# Side-chain requirements of a minibinder for a Lactococcus phage tail terminator family protein

The site on this Lactococcus phage tail terminator family protein posed a mixed chemical problem: its strands and loops placed hydrophobic side chains, which gain from burial, beside charged and polar groups, which need partners when water is displaced. All structures and binding effects reported here came from prediction, not from laboratory tests.

Target sequence: MTALIENICTTFKQIFPNTPAVTELSNDGSFATPLLFVTQQPSQFPRKLGNELMRTSNFDVAYFVDVDSNNLATLSAAGEKIMAEFNMIVDENLKPYAQVINPDWSITDKVGHCTFSVIQRMQDGTSEERFSEGNLDINGGIKK

Starting binder: MRLRYEIRIFRGKTTKGQRFPYALIKIYDGNDNEIKQFSVFQDGDDPEKALEKAKKKAEEVIEELQ

The predicted pose of the binder on its target:
């Protein structure tokens, strides 16, 4: 789901234009605040929904801000903004790409977390590159 | 089948130059499938304390899952 995760980053960039949104941290594990860190959560095998085979992808967006006396207030305000504005994922042209399902905001250990799902039709069974690297057994590995 | 975990430690830096560790935990089932992911923050720049906190949390979560 390379396009999906990139579009998630684009969408959060619209909400927080002065905050980088990334899918990986530097090789030495260092990062600077503020930062939005997008990770994909474990998902399940595609399920039939009506006559269509549908994939649910689950995500966590961690929001890191300075750890100071304003940390909770900053994270709470960010959560209100996310819950008001984060309802549709857009592509690089800012056109609707996918609907946000069940967004939730929580603050844990001075880090904000937005969790949500995206449901997409499995369209083409051609390449397993997005789904599968794709002999998606549960370790996610494609070995060709 | 025993659940297993993996911990990665990251080091954040505030705008004022203060460092803080952030631990990302992944839990795998007996077939090495990732079944859960979560994180732990440790106040202060103490990555060994963050690792110990992350280990304790991972073990608690594994016990809840079994």
């Amino acid at each position: 789901m390379t396009a999906l995760i990139e579009n998630i980053c684009t969408t959060f960039k619209q909400i927080f234009p002065n905050t980088p949104a990334v899918t990986e941290l530097s090789n030495d594990g260092s990062f600077a605040t503020p930062l939005l860190f997008v990770t994909q959560q474990p998902s399940q095998f595609p399920r039939k929904l009506g006559n269509e085979l549908m994939r649910t992808s689950n995500f966590d967006v961690a929001y890191f801000v300075d750890v100071d006396s304003n940390n909770l207030a900053t994270l709470s305000a960010a959560g209100e903004k996310i819950m008001a504005e984060f309802n549709m994922i857009v592509d690089e042209n800012l056109k609707p790409y996918a609907q946000v399902i069940n967004p939730d905001w929580s603050i844990t250990d001075k880090v904000g977390h937005c969790t949500f799902s995206v449901i997409q039709r499995m369209q083409d069974g051609t390449s397993e590159e997005r789904f599968s690297e794709g002999n998606l057994d549960i370790n996610g590995g494609i070995k060709k | 089948m025993r659940l297993r975990y993996e911990i990665r430690i990251f080091r954040g830096k505030t705008t004022k130059g203060q460092r803080f560790p952030y631990a990302l935990i992944k839990i795998y089932d007996g077939n090495d499938n990732e079944i859960k992911q979560f994180s732990v923050f440790q106040d202060g720049d103490d990555p060994e304390k963050a690792l110990e906190k992350a280990k304790k949390k991972a073990e608690e979560v594994i016990e809840e899952l079994q």

The 66-residue binder faced the target with three strands, backed by a helix. Mutations always refer to the binder. Each variant was compared with the parent sequence, the best design up to that point, which was replaced only by an improvement.

## Variant 1

Predicted affinity following R11→E/K16→E/F41→A turned out lower, and no reliable complex was modelled. In strand 1, R11 had formed backbone hydrogen bonds with target G29 and F31, while loop residue K16 grazed target D66. F41, in strand 3, had packed against target V67, D109 and K110. Removing that ring or placing an acid near D66 could each have contributed.

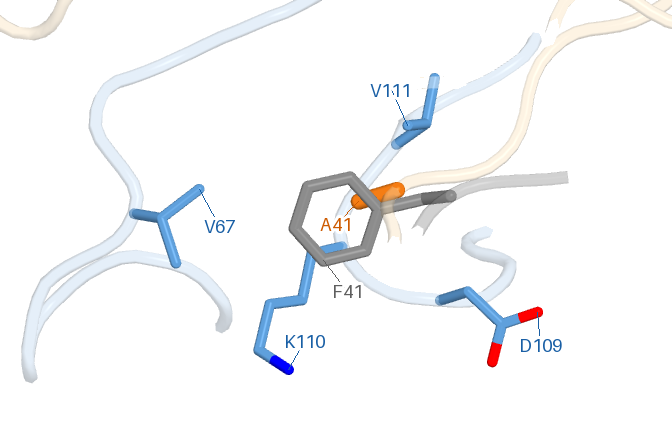
F41→A beside target V67, D109, K110 and V111, with the old side chain gray, the new one orange and target residues blue. Only one of the repeated predictions is pictured each time, with dashes for its possible hydrogen bonds; the description keeps to bonds found in a majority of the models.

## Variant 2

I35→V/F41→Y/E63→K was predicted to leave complex formation about the same. In strand 3, Y41 reproduced the phenylalanine's packing and its backbone hydrogen bond to target D109, and V35 brushed target P42 as isoleucine had. Helix position 63 stayed outside the interface. The parent sequence was retained.

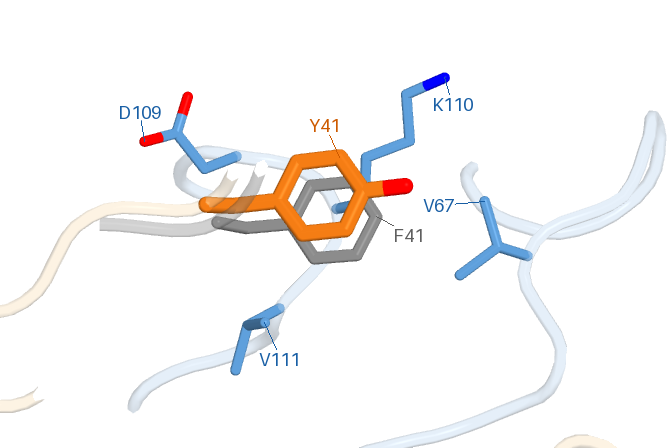
F41→Y beside target V67, D109, K110 and V111.

## Variant 3

With K13→H/D43→N, the binder was predicted to bind much less avidly; the model found no dependable pose. K13, in strand 1, had paired its backbone with target F31 and T33. D43, in strand 3, had formed a salt bridge with target K110, which neutral asparagine cannot supply, although histidine's share of the loss was unresolved.

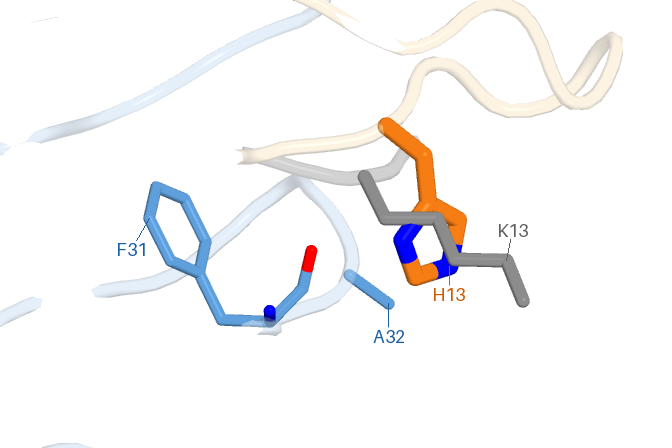
K13→H beside target F31 and A32.

## Variant 4

F20→K/D29→S was a large predicted loss for binding and left the docking uncertain. F20, in strand 2, had rested on target F31, T33 and V67, whereas loop residue D29 had no consistent contact. Substituting a charge for a ring on this largely nonpolar patch was the likelier cause.

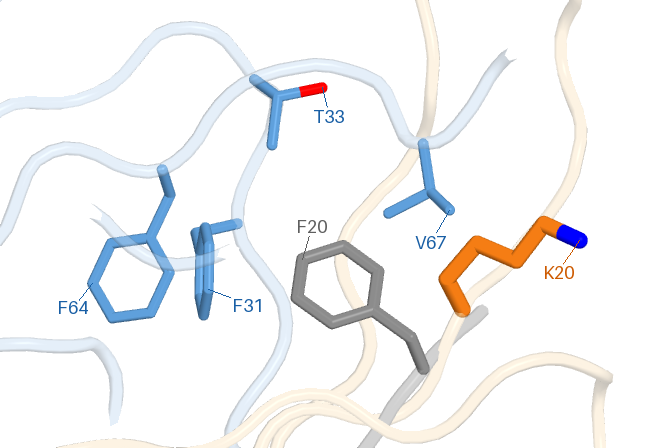
F20→K beside target F31, T33, F64 and V67.

## Variant 5

I25→V/G44→P, when placed in the parent sequence, unfavorably shifted predicted binding, with no reliable pose. Neither I25 in strand 2 nor G44 in a loop had steadily touched the target, so contacts offered no explanation. Proline may have distorted the backbone next to binder D43.

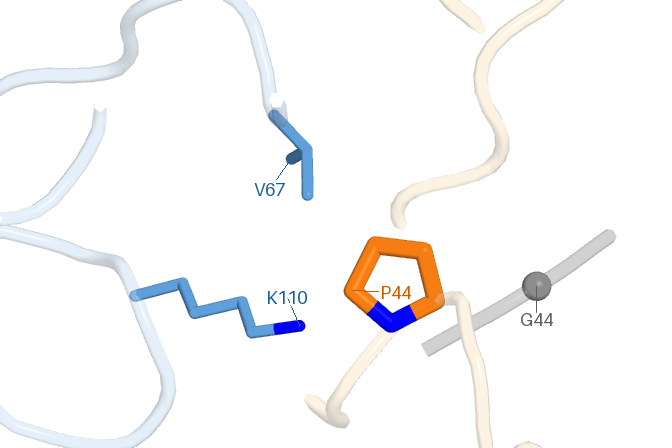
G44→P with target V67 and K110.

## Variant 6

Computed affinity following N33→R/F38→S turned out higher, and this became the parent sequence. Loop position 33 and strand 3 position 38 lacked steady target contacts before and after. Binder F41 gained packing on target V111, while target D109 lost its hydrogen bond to the F41 backbone and its salt bridge with helix residue K53. These shifts did not clearly explain the gain.

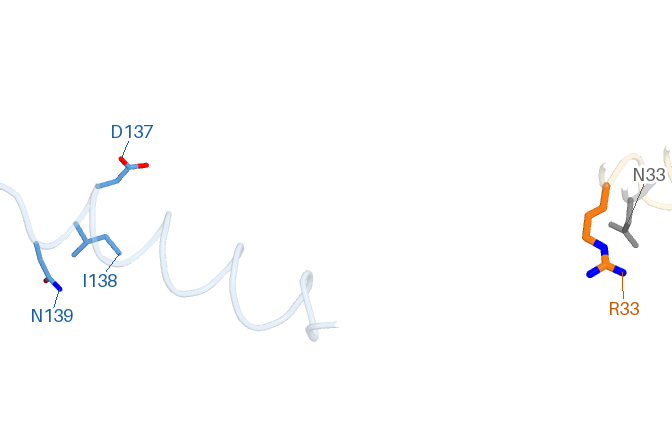
N33→R with target D137, I138 and N139.

## Variant 7

T14→D/F41→Y disfavored modelled complex formation. Position 14, in strand 1, still packed on target D66 but now set one negative charge beside another. Y41 regained the backbone bond to target D109 and lost target V111. Binder K16 acquired a salt bridge with target D68, while binder D43 lost its bridge to target K110. Neither mutation could be singled out.

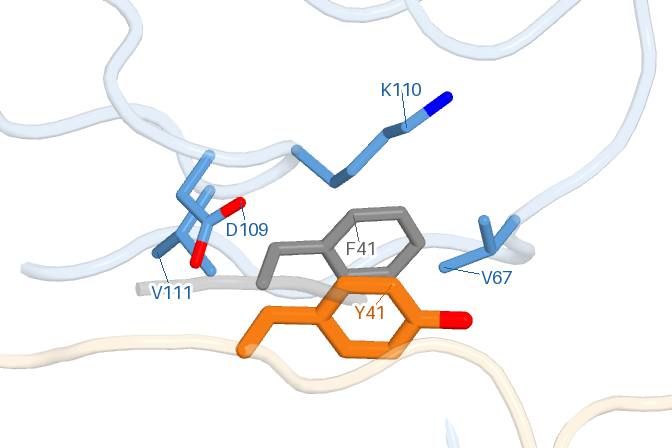
F41→Y beside target V67, D109, K110 and V111.

## Variant 8

With I9→V/E34→Q, the binder was predicted to bind less avidly. Position 9, in strand 1, remained off the interface. Loop residue E34 had packed on target P42, but glutamine only skimmed target Q40, Q41 and P42. Binder F41 also lost target V111. These losses perhaps outweighed new packing by binder Y22 on target F31 and binder Q37 on target T39.

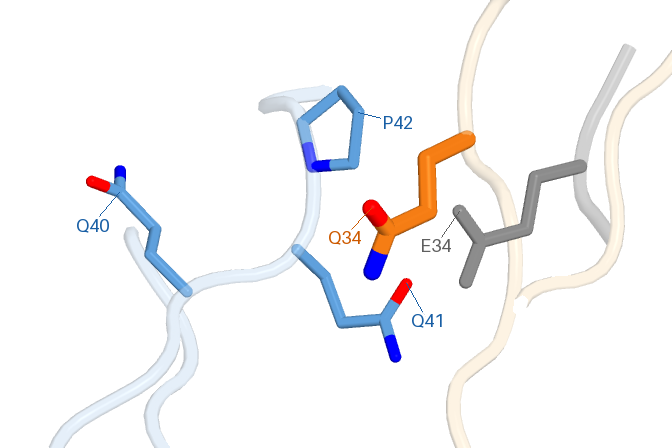
E34→Q beside target Q40, Q41 and P42.

## Variant 9

K16→R/Y22→N was a large loss for modelled binding, and no credible docking emerged. Arginine preserved the loop's positive charge, whereas asparagine removed the strand 2 ring that had packed on target F64. A small polar amide would cover that aromatic surface poorly, making position 22 the more probable cause.

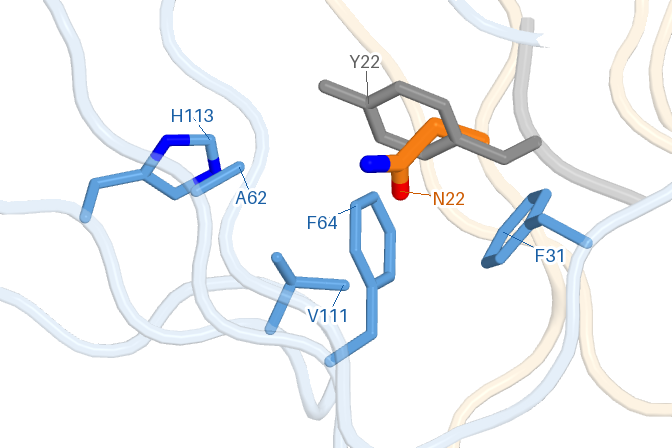
Y22→N, overlaid on the earlier design's pose, beside target F31, A62, F64, V111 and H113.

## Variant 10

Placing T15→Q/L24→M in the parent sequence shifted predicted binding unfavorably. At loop position 15, glutamine kept the packing and backbone bond to target D66 but lost threonine's side-chain hydrogen bond. M24, in strand 2, newly reached target F37. The pose moved, and binder Q37 switched its hydrogen bond from target T39 to Q41. Threonine's short hydroxyl-bearing side chain may have suited D66 better.

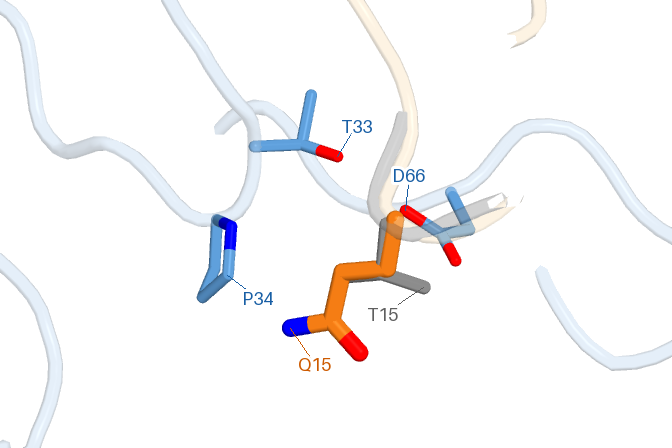
T15→Q beside target T33, P34 and D66, with the old binder overlaid on the new pose.

## Variant 11

Predicted affinity following F10→Y/D43→E/P47→I turned out lower. Y10, in strand 1, kept phenylalanine's packing on target L25, G29 and F31, E43 kept the salt bridge with target K110, and helix position 47 stayed off the interface. The pose shifted, but the retained contacts did not account for the decline.

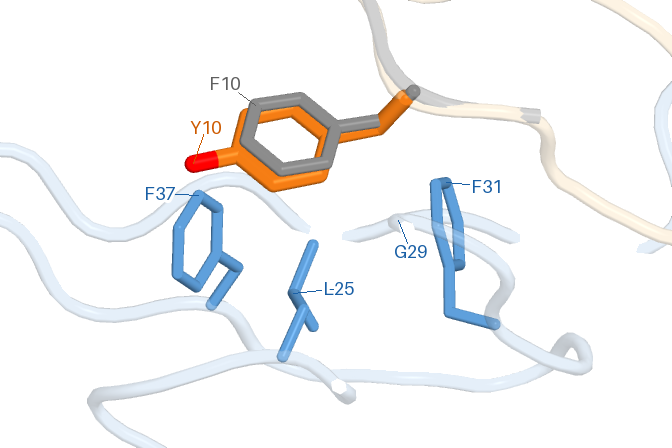
F10→Y beside target L25, G29, F31 and F37, with the old binder overlaid on the new pose.

## Variant 12

K13→I/S39→L was predicted to disfavor complex formation strongly, leaving no trustworthy pose. K13 had paired with the target backbone, and S39, in strand 3, had lain just within reach of target H113. Branched isoleucine might have disturbed the pairing, or the bulkier leucine might have crowded H113.

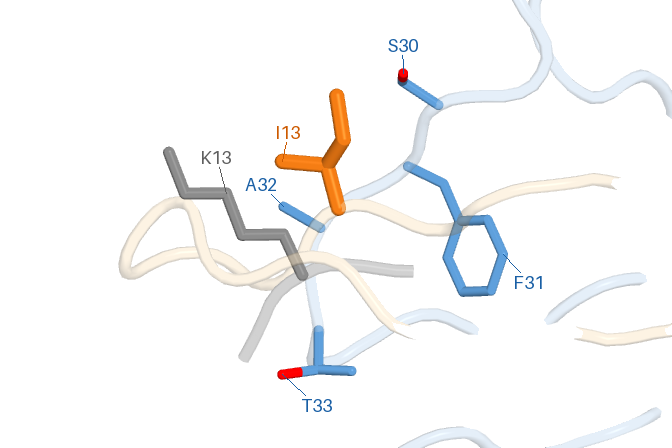
K13→I, overlaid on the earlier design's pose, beside target S30, F31, A32 and T33.

## Variant 13

With F10→D/F41→Y, the binder was expected to bind far less avidly, and its placement became uncertain. Variants 2 and 7 had both docked with Y41, which pointed toward D10. Aspartate would put a charge against nonpolar target L25 and F31, where phenylalanine had packed.

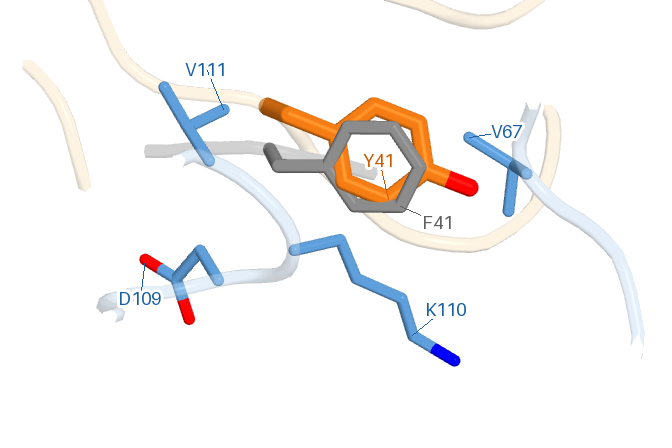
F41→Y beside target V67, D109, K110 and V111.

## Variant 14

F10→I/K13→E was binding-neutral in the model, and the parent sequence stood. I10 maintained packing on target L25, G29 and F31, suggesting that hydrophobicity mattered more than aromaticity there. E13 preserved the backbone bonds to target F31 and T33 despite the charge reversal. Binder Q37 exchanged target T39 for Q41 as its hydrogen-bond partner.

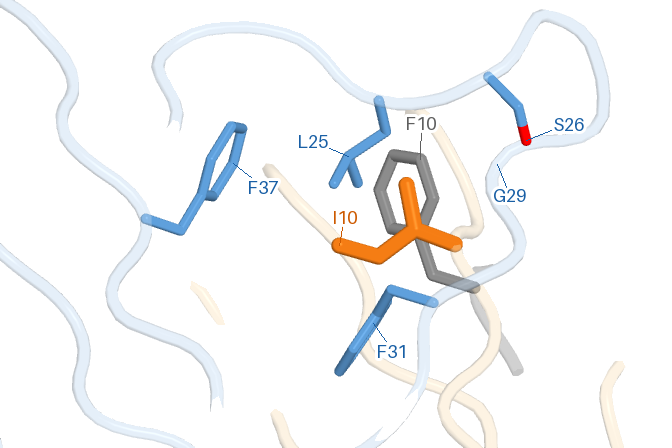
F10→I beside target L25, S26, G29, F31 and F37.

## Variant 15

T14→D/I35→V/F41→L, when placed in the parent sequence, favorably shifted predicted binding, and all three were carried forward. L41 gave up the ring's packing on target V67, D109 and K110, but kept V111 and restored the backbone bond to D109. V35 still only brushed target P42, and D14 again lay near the like-charged target D66.

Binder K16 and K53 gained salt bridges with target D68 and D109, respectively, and binder Y22 reached target F31. Since variant 7 also carried D14, the difference probably arose from L41, V35 or both.

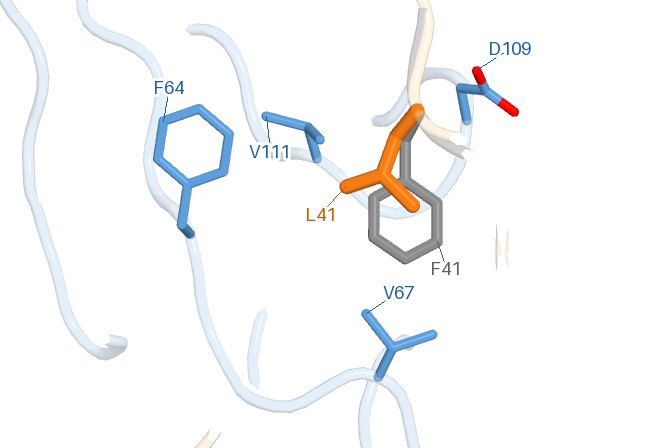
F41→L beside target F64, V67, D109 and V111, with the old binder overlaid on the new pose.

## Variant 16

Computed affinity following Q18→R/Q37→M/L41→Y turned out lower. R18, in strand 2, came only marginally into contact with target D68. M37, in strand 3, packed on target T39 but gave up glutamine's hydrogen bond to it and contact with target Q41. Y41 traded target V111 for V67, D109 and K110, while binder Y22 gained V111 and binder F20 lost V67. The missing polar bond or the returning ring may have been responsible.

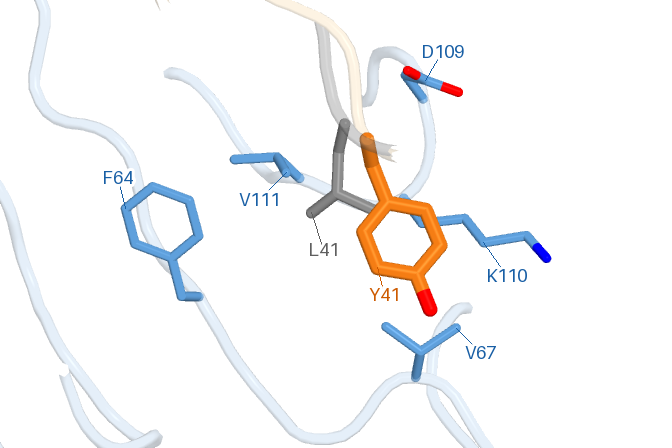
L41→Y beside target F64, V67, D109, K110 and V111.

## Variant 17

P21→F/L24→I strongly favored modelled complex formation, and both strand 2 mutations were kept. I24 packed on target F37, which leucine had not steadily reached. F21 made no lasting target contact, but replacing proline restores a backbone NH and may have regularized the strand. Methionine had also reached F37 in variant 10 without a net gain, so that contact alone could not be credited.

Binder D14 gained packing on target T33 and a hydrogen bond to the target V67 backbone, and binder Y22 added target V111. Binder F10 and R11 lost contact with target G29.

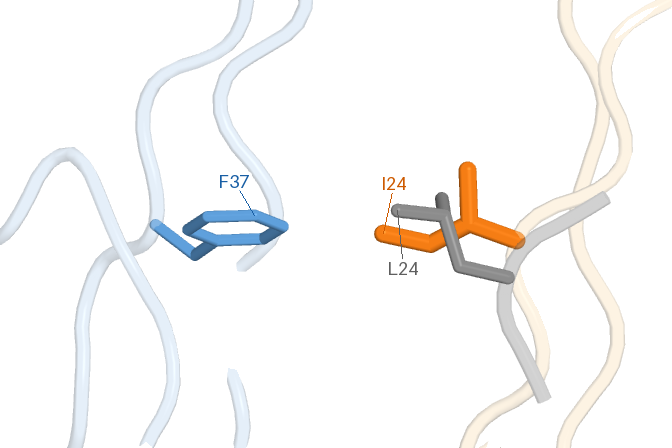
L24→I beside target F37.

## Final design and requirements of the site

Variant 17 was the best design overall, with a confidently modelled interface and predicted binding far above the start. It carried T14→D/P21→F/L24→I/N33→R/I35→V/F38→S/F41→L.

Final sequence: MRLRYEIRIFRGKDTKGQRFFYAIIKIYDGNDREVKQSSVLQDGDDPEKALEKAKKKAEEVIEELQ

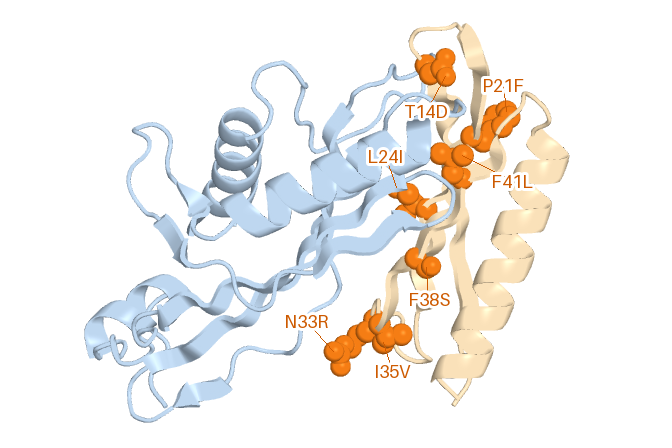
The final complex, with the target pale blue, the binder pale orange and side chains that differ from the start shown as orange spheres.

The predictions favored backbone pairing of binder positions 11 and 13 with target F31 and T33, beside a hydrophobic core. That core comprised phenylalanine or isoleucine at 10, aromatic rings at 20 and 22, isoleucine at 24 and leucine at 41, together covering target L25, F31, F37, F64, V67 and V111. At the rim, the preferred design matched T15 to target D66, K16 to D66 and D68, D43 to K110 and K53 to D109, with E34 and Q37 resting on target P42 and Q41.

The predictions argued against charged or small polar residues at 10, 20 and 22, alanine at 41, a neutral residue at 43 and proline at 21 or 44, and tyrosine at 41 never accompanied a gain. Because mutations were always combined, these preferences remained inferences.